User: The target is a Rieske (2Fe-2S) domain protein from Pseudomonadota.

Target sequence: MSWIKTIETARLADEGVACAEAAGRRIAFYEVEGEFFATDDLCTHGRAFLSDGYLDGHMIECPLHQGLFDVRTGAPCGAPCTEAIRTYPVRVEDGVLHVMVEEG

Starting minibinder: NLLRESERKIRRLIDILRNSRSRRARRMARRIERYLERRKPIFGAEQQARFYERIGESAIRLGDLSDEDRRRLARLAAKFARVVAAARAAQ

The predicted pose of the binder on its target:
């Protein structure tokens, strides 16, 4: 596990969500009220990306099936709830997002 | 039909947000419009109305919203709840 430098926080300013690659994984980053979160970008049951979804509070809506996930925990929050999305630790250094990911 | 009714109501909601003095409201309007353009086609009337209801409830929680705009948005959010109920009854 290591901190991987990714994208600038400015990428989140307009939509509250943006994607990046880290250690061969596609990661979604979220900003909610000055706090930052990260999940896998690929939705658990679809061929859609959460970074293309709609962020409302701490809930990200998948644009394919409107599944809801809490970005803090990855927990599915809607019917039918099945699998959680994986989350990752995040930190910001000099305006750049870093994510803690296993080497791949 | 219920889908057209929902679409008219969400357009009204977006107009209220776009014309608000609240920067957060105006940003929310742009985000809703862009999302509606890129998400998959509308599913059913109930599902569409439930999404719009969530949007309405989030809009009234914006901290810099005027009392008048908040009241207008709350009335609109209540109308989405009625559309959800009507769509459910029609199934």
């Amino acid at each position: 596990m290591s901190w991987i430098k990714t994208i600038e926080t400015a990428r989140l300013a307009d939509e509250g969500v943006a994607c990046a690659e880290a250690a061969g994984r596609r990661i979604a980053f979220y900003e909610v009220e000055g706090e930052f979160f990260a999940t896998d970008d690929l939705c658990t049951h679809g061929r859609a990306f959460l970074s293309d979804g709609y962020l409302d509070g701490h809930m990200i809506e998948c644009p394919l099936h409107q599944g809801l996930f809490d970005v803090r925990t990855g927990a599915p929050c809607g019917a039918p709830c099945t699998e959680a999305i994986r989350t990752y630790p995040v930190r910001v250094e000099d305006g750049v997002l870093h994510v803690m990911v296993e080497e791949g | 039909n219920l889908l057209r009714e929902s679409e008219r109501k969400i357009r009204r909601l977006i107009d209220i947000l776009r014309n608000s003095r609240s920067r957060r409201a105006r940003r929310m309007a742009r985000r809703i419009e862009r999302y509606l353009e890129r998400r998959k086609p509308i599913f059913g009337a109930e599902q569409q109305a439930r999404f719009y209801e969530r949007i309405g409830e989030s809009a009234i929680r914006l901290g810099d919203l005027s009392d008048e705009d908040r009241r207008r948005l709350a009335r609109l959010a209540a109308k989405f709840a009625r559309v959800v109920a009507a769509a459910r009854a029609a199934q």

Every structure here is computed, and every effect on binding reflects how a prediction model scores the interface, not a measurement.

What does Y35R, in the binder's second helix, do?

Expert: Predicted affinity decreases, so the parent sequence stays. Binder Tyr35 lies against target Gly53, Tyr54, Glu61 and Pro63 and hydrogen-bonds to Glu61. Arginine could in principle pair with that glutamate, but the model cannot place this variant reliably. The ring's packing is probably hard to replace.

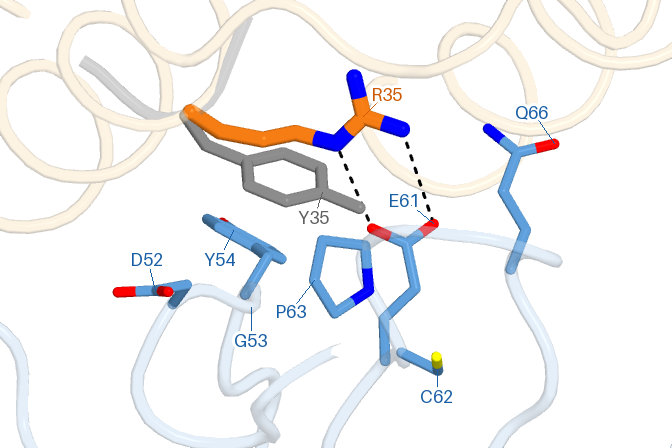
Y35R near target Tyr54, Glu61 and Pro63, with the old side chain gray, the new one orange and target residues blue. Each close-up shows one of several predicted models, with close polar atoms joined by dashes; some don't hold up in repeat predictions, and the text doesn't count them.

User: What about R34Y, one position earlier?

Expert: It is predicted to be very harmful. Binder Arg34 forms salt bridges with target Asp14 and Glu15, and with tyrosine no dependable complex emerges. A neutral ring likely suits this acidic loop poorly.

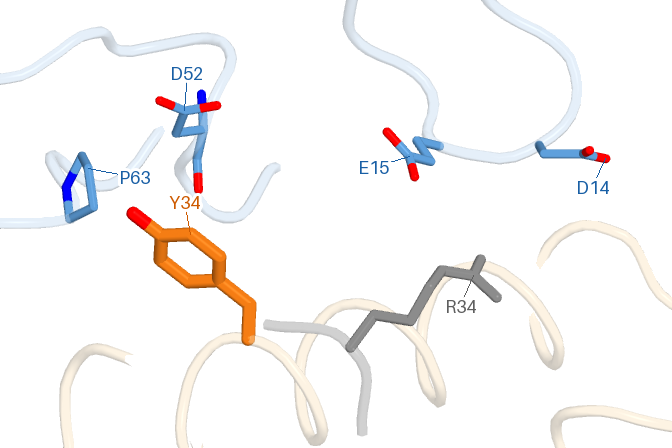
R34Y beside target Asp14 and Glu15.

User: How does G56T fare in the third helix?

Expert: Predicted affinity increases, and G56T enters the parent sequence. Neither residue keeps contact with the target, but binder Arg31 gains a salt bridge to target Glu15, and binder Lys40 a backbone hydrogen bond to target Gln66. Replacing a flexible glycine may steady the helix and help indirectly.

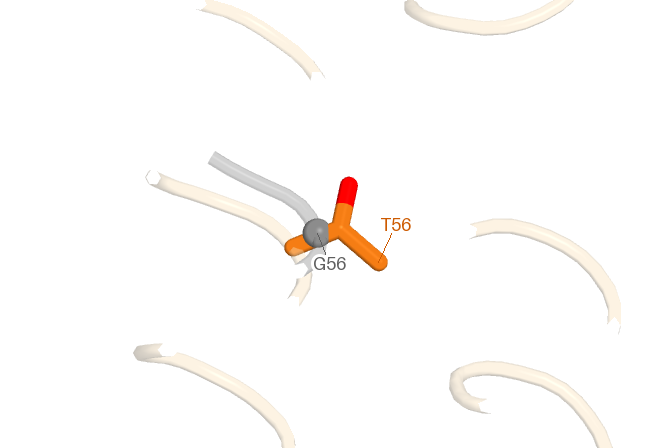
G56T, with no target residue near enough to show.

User: And R39M, in the second helix?

Expert: This mutation is superior by the score and joins G56T in the parent sequence. Methionine gives up arginine's salt bridge to target Glu61 but still rests on target Pro63, which binder Phe43 now touches too. Binder Arg31 loses its Glu15 salt bridge and shifts its hydrogen bonds from the target backbone at Glu15 and Leu55 to Ala13 and Asp14. A nonpolar side chain plausibly suits the proline ring better.

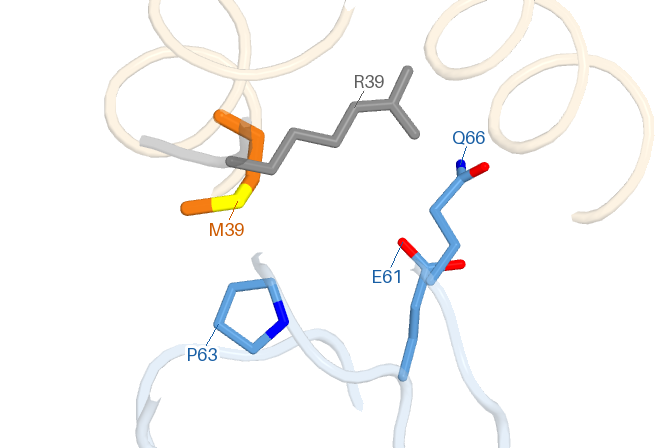
R39M with target Glu61, Pro63 and Gln66.

User: What happens with M28R, earlier in that helix?

Expert: Predicted affinity decreases sharply. Binder Met28 grazes target Tyr54 and Asp56, whereas arginine only brushes Tyr54 and makes no salt bridge. Binder Arg31 returns to its earlier backbone partners, and binder Tyr35 loses its hydrogen bond to target Glu61, so the cost may be indirect.

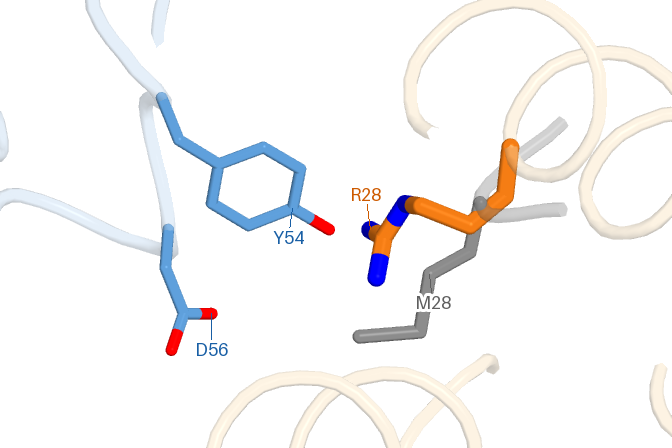
M28R near target Tyr54 and Asp56.

User: Does L36I, also in the second helix, change anything?

Expert: It is predicted to be harmless but brings no gain, so the parent sequence keeps leucine. Neither side chain engages the target consistently. The hydrogen bond from binder Tyr35 to target Glu61 disappears here at no evident cost.

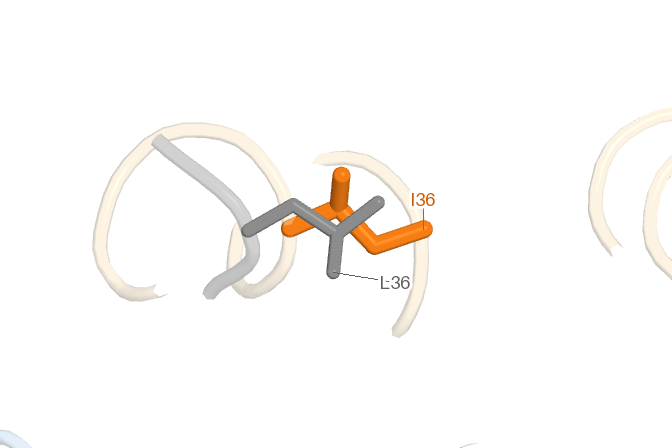
L36I, with no target residue within drawing range.

User: What does S6A do in the first helix?

Expert: The variant is inferior by the score. Neither residue has a lasting target contact. Binder Arg31 loses its hydrogen bond to the backbone of target Ala13, but the contacts offer no clear explanation.

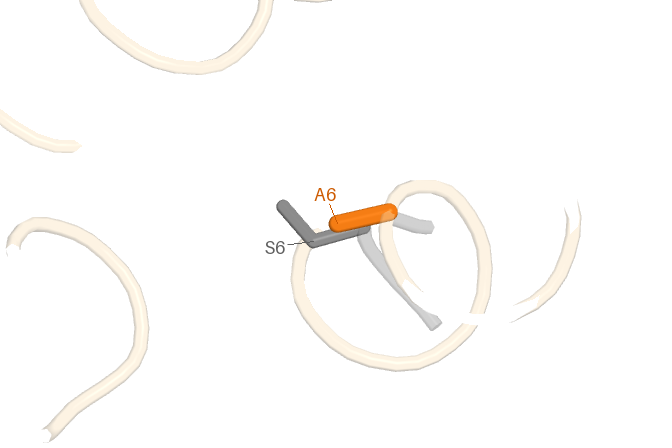
S6A, with no target residue close enough to appear.

User: And R12E, in the same helix?

Expert: A large decrease in predicted affinity follows, although neither residue holds on to the target. Binder Tyr35 and Arg38 lose hydrogen bonds to target Glu61 and Gly53, respectively. Reversing the charge might disturb the binder's fold or weaken attraction to this acidic site, but the contacts don't settle it.

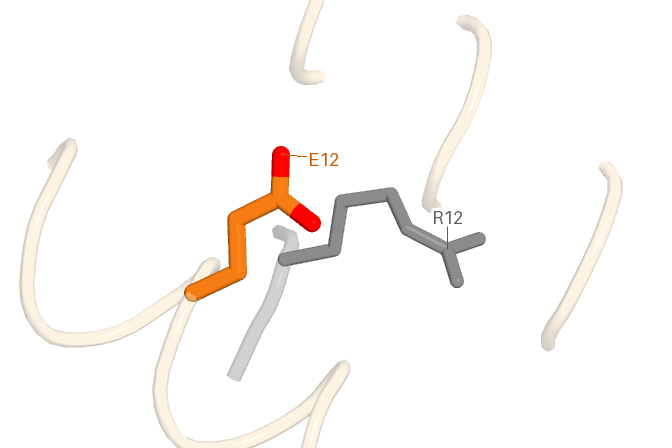
R12E, with no target residue nearby to draw.

User: How does the trial of F51Y, in the third helix, turn out?

Expert: It is far inferior by the score. Binder Phe51 sits against target Tyr54, and adding a hydroxyl leaves the binder's placement uncertain. The site may lack room or a partner for that polar group.

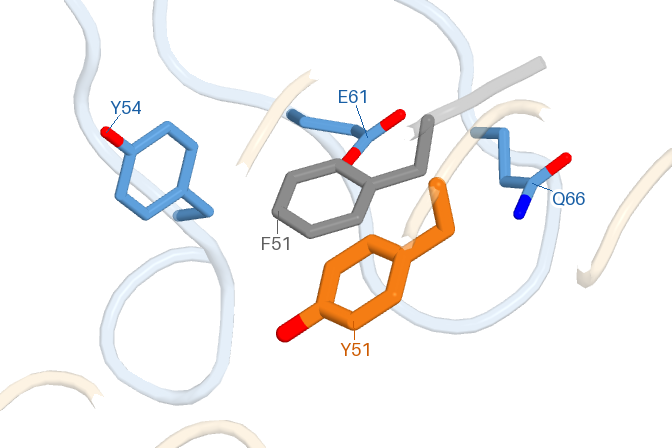
F51Y with target Tyr54, Glu61 and Qln66's neighborhood.

User: What about F51I?

Expert: Predicted affinity again decreases steeply, with no trustworthy pose. Isoleucine is nonpolar but branched and shorter. Together with F51Y, this suggests that target Tyr54 favors a flat, unsubstituted ring at this position.

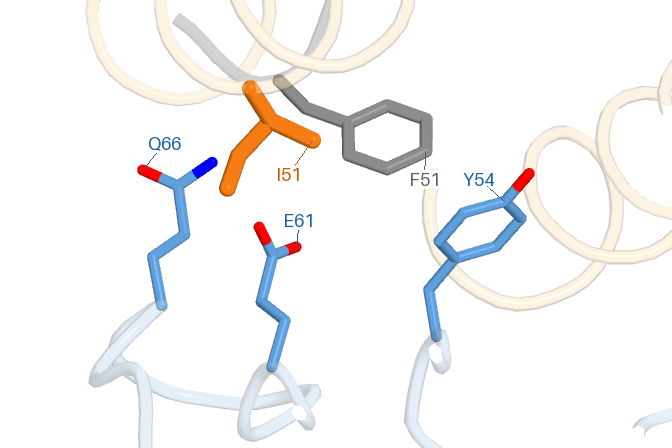
F51I overlaid on the earlier design's pose, near target Tyr54, Glu61 and Gln66.

User: What comes of Q47R, earlier in the third helix?

Expert: The mutation is predicted to be strongly harmful. Binder Gln47 lies against target Gln66 and shares a backbone hydrogen bond with it, while arginine merely skims His65 and Gln66. The longer, charged side chain apparently fits this target loop less well.

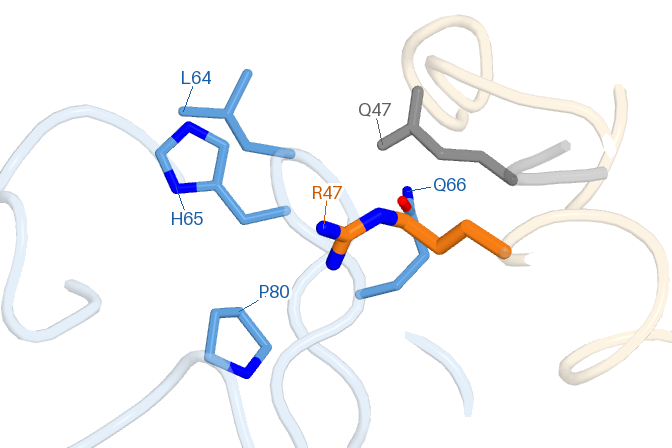
Q47R beside target Leu64, His65 and Gln66.

User: And R54S, farther along that helix?

Expert: Predicted affinity decreases greatly. Binder Arg54 forms salt bridges with target Asp56 and Glu61 and leans on Leu68. Serine has neither the charge nor the reach for this, which may be why the model finds no convincing arrangement.

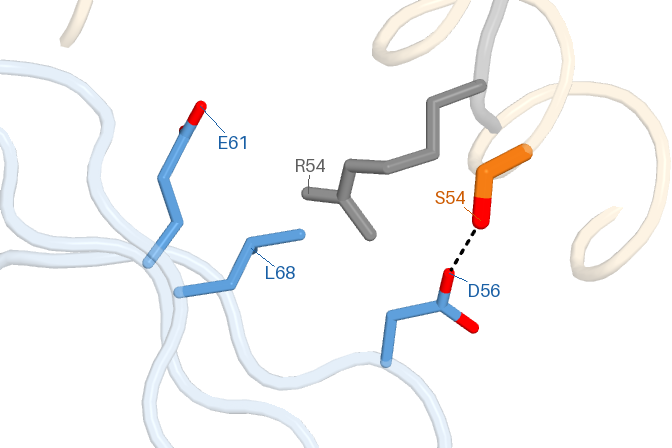
R54S with target Asp56, Glu61 and Leu68.

User: How does R54M compare with the parent sequence?

Expert: It too is far inferior by the score, and its pose is unreliable. Methionine could offer nonpolar length to target Leu68 but cannot form salt bridges. Both replacements point to the importance of Arg54's charge.

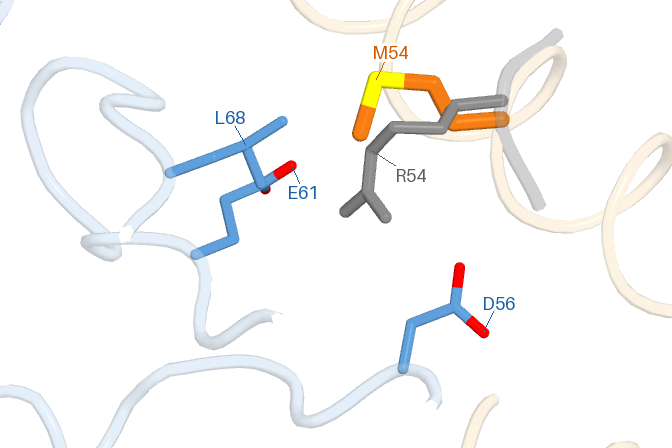
R54M superimposed on the earlier design's pose, with target Asp56, Glu61 and Leu68.

User: Back in the second helix, what does Y35F do?

Expert: It is predicted to be very harmful. The ring still meets target Gly53 and Tyr54 but loses both its hydrogen bond and its packing with Glu61. Since L36I loses that bond harmlessly, the hydroxyl's overall fit against Glu61 may matter more than the bond alone.

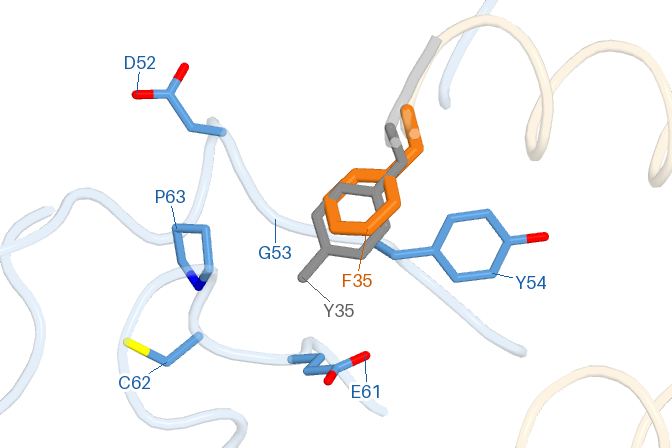
Y35F among target Gly53, Tyr54, Glu61 and Pro63.

User: What about F43S, in the loop between the second and third helices?

Expert: Predicted affinity decreases markedly. Binder Phe43 covers target Pro63, Leu64 and Gln66, whereas serine makes no persistent contact. A small polar group probably leaves this largely nonpolar patch exposed.

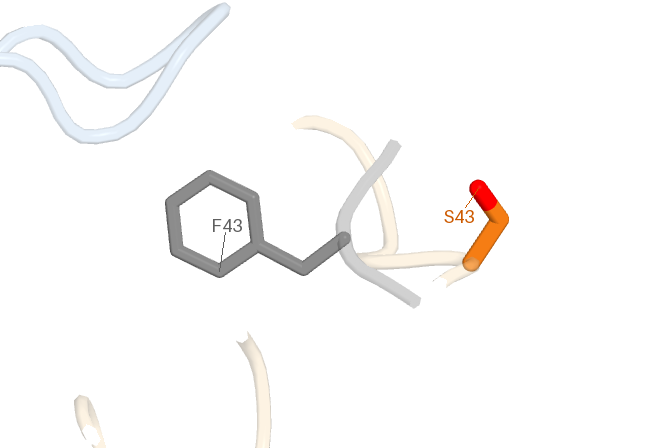
F43S with the old binder overlaid on the new pose and no target residue in range.

User: And F43E?

Expert: By the score, it is much inferior. Glutamate also fails to engage the target, and binder Gln47 loses its backbone hydrogen bond to target Gln66. Neither polar replacement seems able to stand in for the ring.

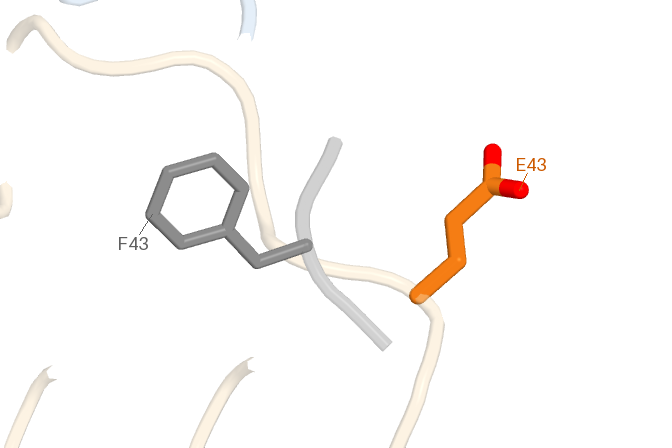
F43E with the old binder placed on the new pose and no target residue close enough to show.

User: What is the outcome for M39K?

Expert: The prediction is that it is severely harmful. Lysine abandons methionine's contact with target Pro63 and only grazes Asp52, while binder Arg34 loses its salt bridge to target Glu15. As with the original arginine, a charged tip seems less suitable here.

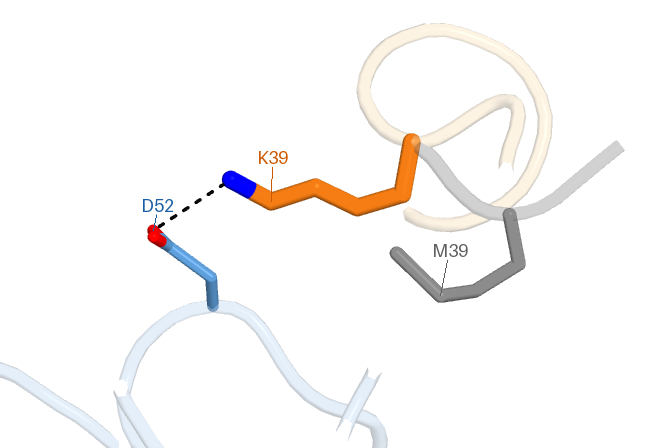
M39K near target Asp52, with the old binder overlaid on the new pose.

User: And M39W?

Expert: Predicted affinity decreases, so methionine stays. Tryptophan keeps contact with target Pro63 and adds a hydrogen bond to the Asp52 backbone. However, binder Tyr35 and Arg38 lose hydrogen bonds to target Glu61 and Gly53, and binder Phe43 comes off target Gln66. The bulky ring may displace its neighbors.

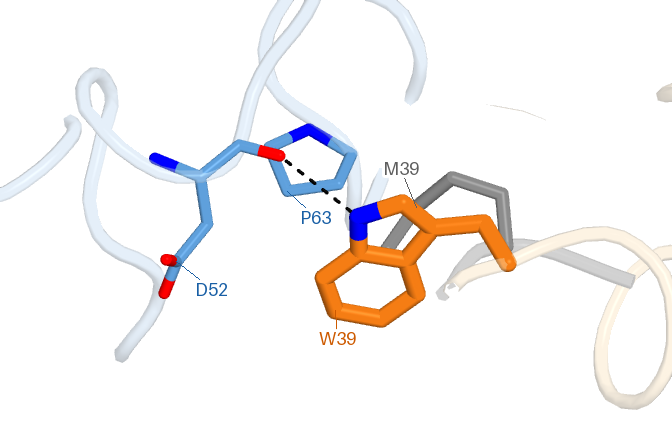
M39W with target Asp52 and Pro63.

User: Which design is best overall, and what does this target want?

Expert: G56T/R39M is best. It is far superior to the start by the score, with a confidently predicted interface.

Final sequence: NLLRESERKIRRLIDILRNSRSRRARRMARRIERYLERMKPIFGAEQQARFYERITESAIRLGDLSDEDRRRLARLAAKFARVVAAARAAQ

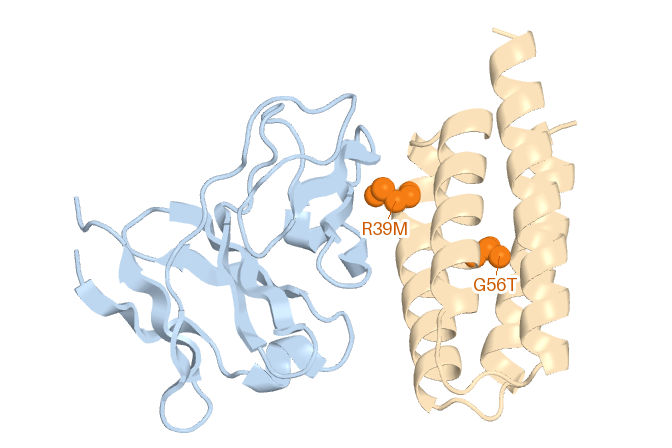
The final complex, with the target pale blue, the binder pale orange and the changed side chains as orange spheres.

The predictions favor nonpolar packing flanked by arginines. Binder Ile32, Tyr35, Phe51 and Ile55 gather around target Tyr54, with tyrosine preferred at 35 and phenylalanine at 51. Target Pro63 is best served by a flexible, nonpolar methionine at binder position 39 and the ring of Phe43.

Around these, binder Arg34 pairs with target Glu15, and binder Arg54 with target Asp56 and Glu61. Binder Arg31 and Arg38 hydrogen-bond to the target backbone, while the neutral, polar Gln47 and Ser58 meet target Gln66 and Asp56. Off the interface, threonine is favored over glycine at binder position 56.

The predictions argue against removing the binder's charges at 34 and 54, altering its rings at 35, 43 and 51, or placing tryptophan at 39. Although the site is acidic, positive charge at 28, 39 or 47 is disfavored. Even positions without steady target contacts, such as binder Ser6 and Arg12, can be costly to change.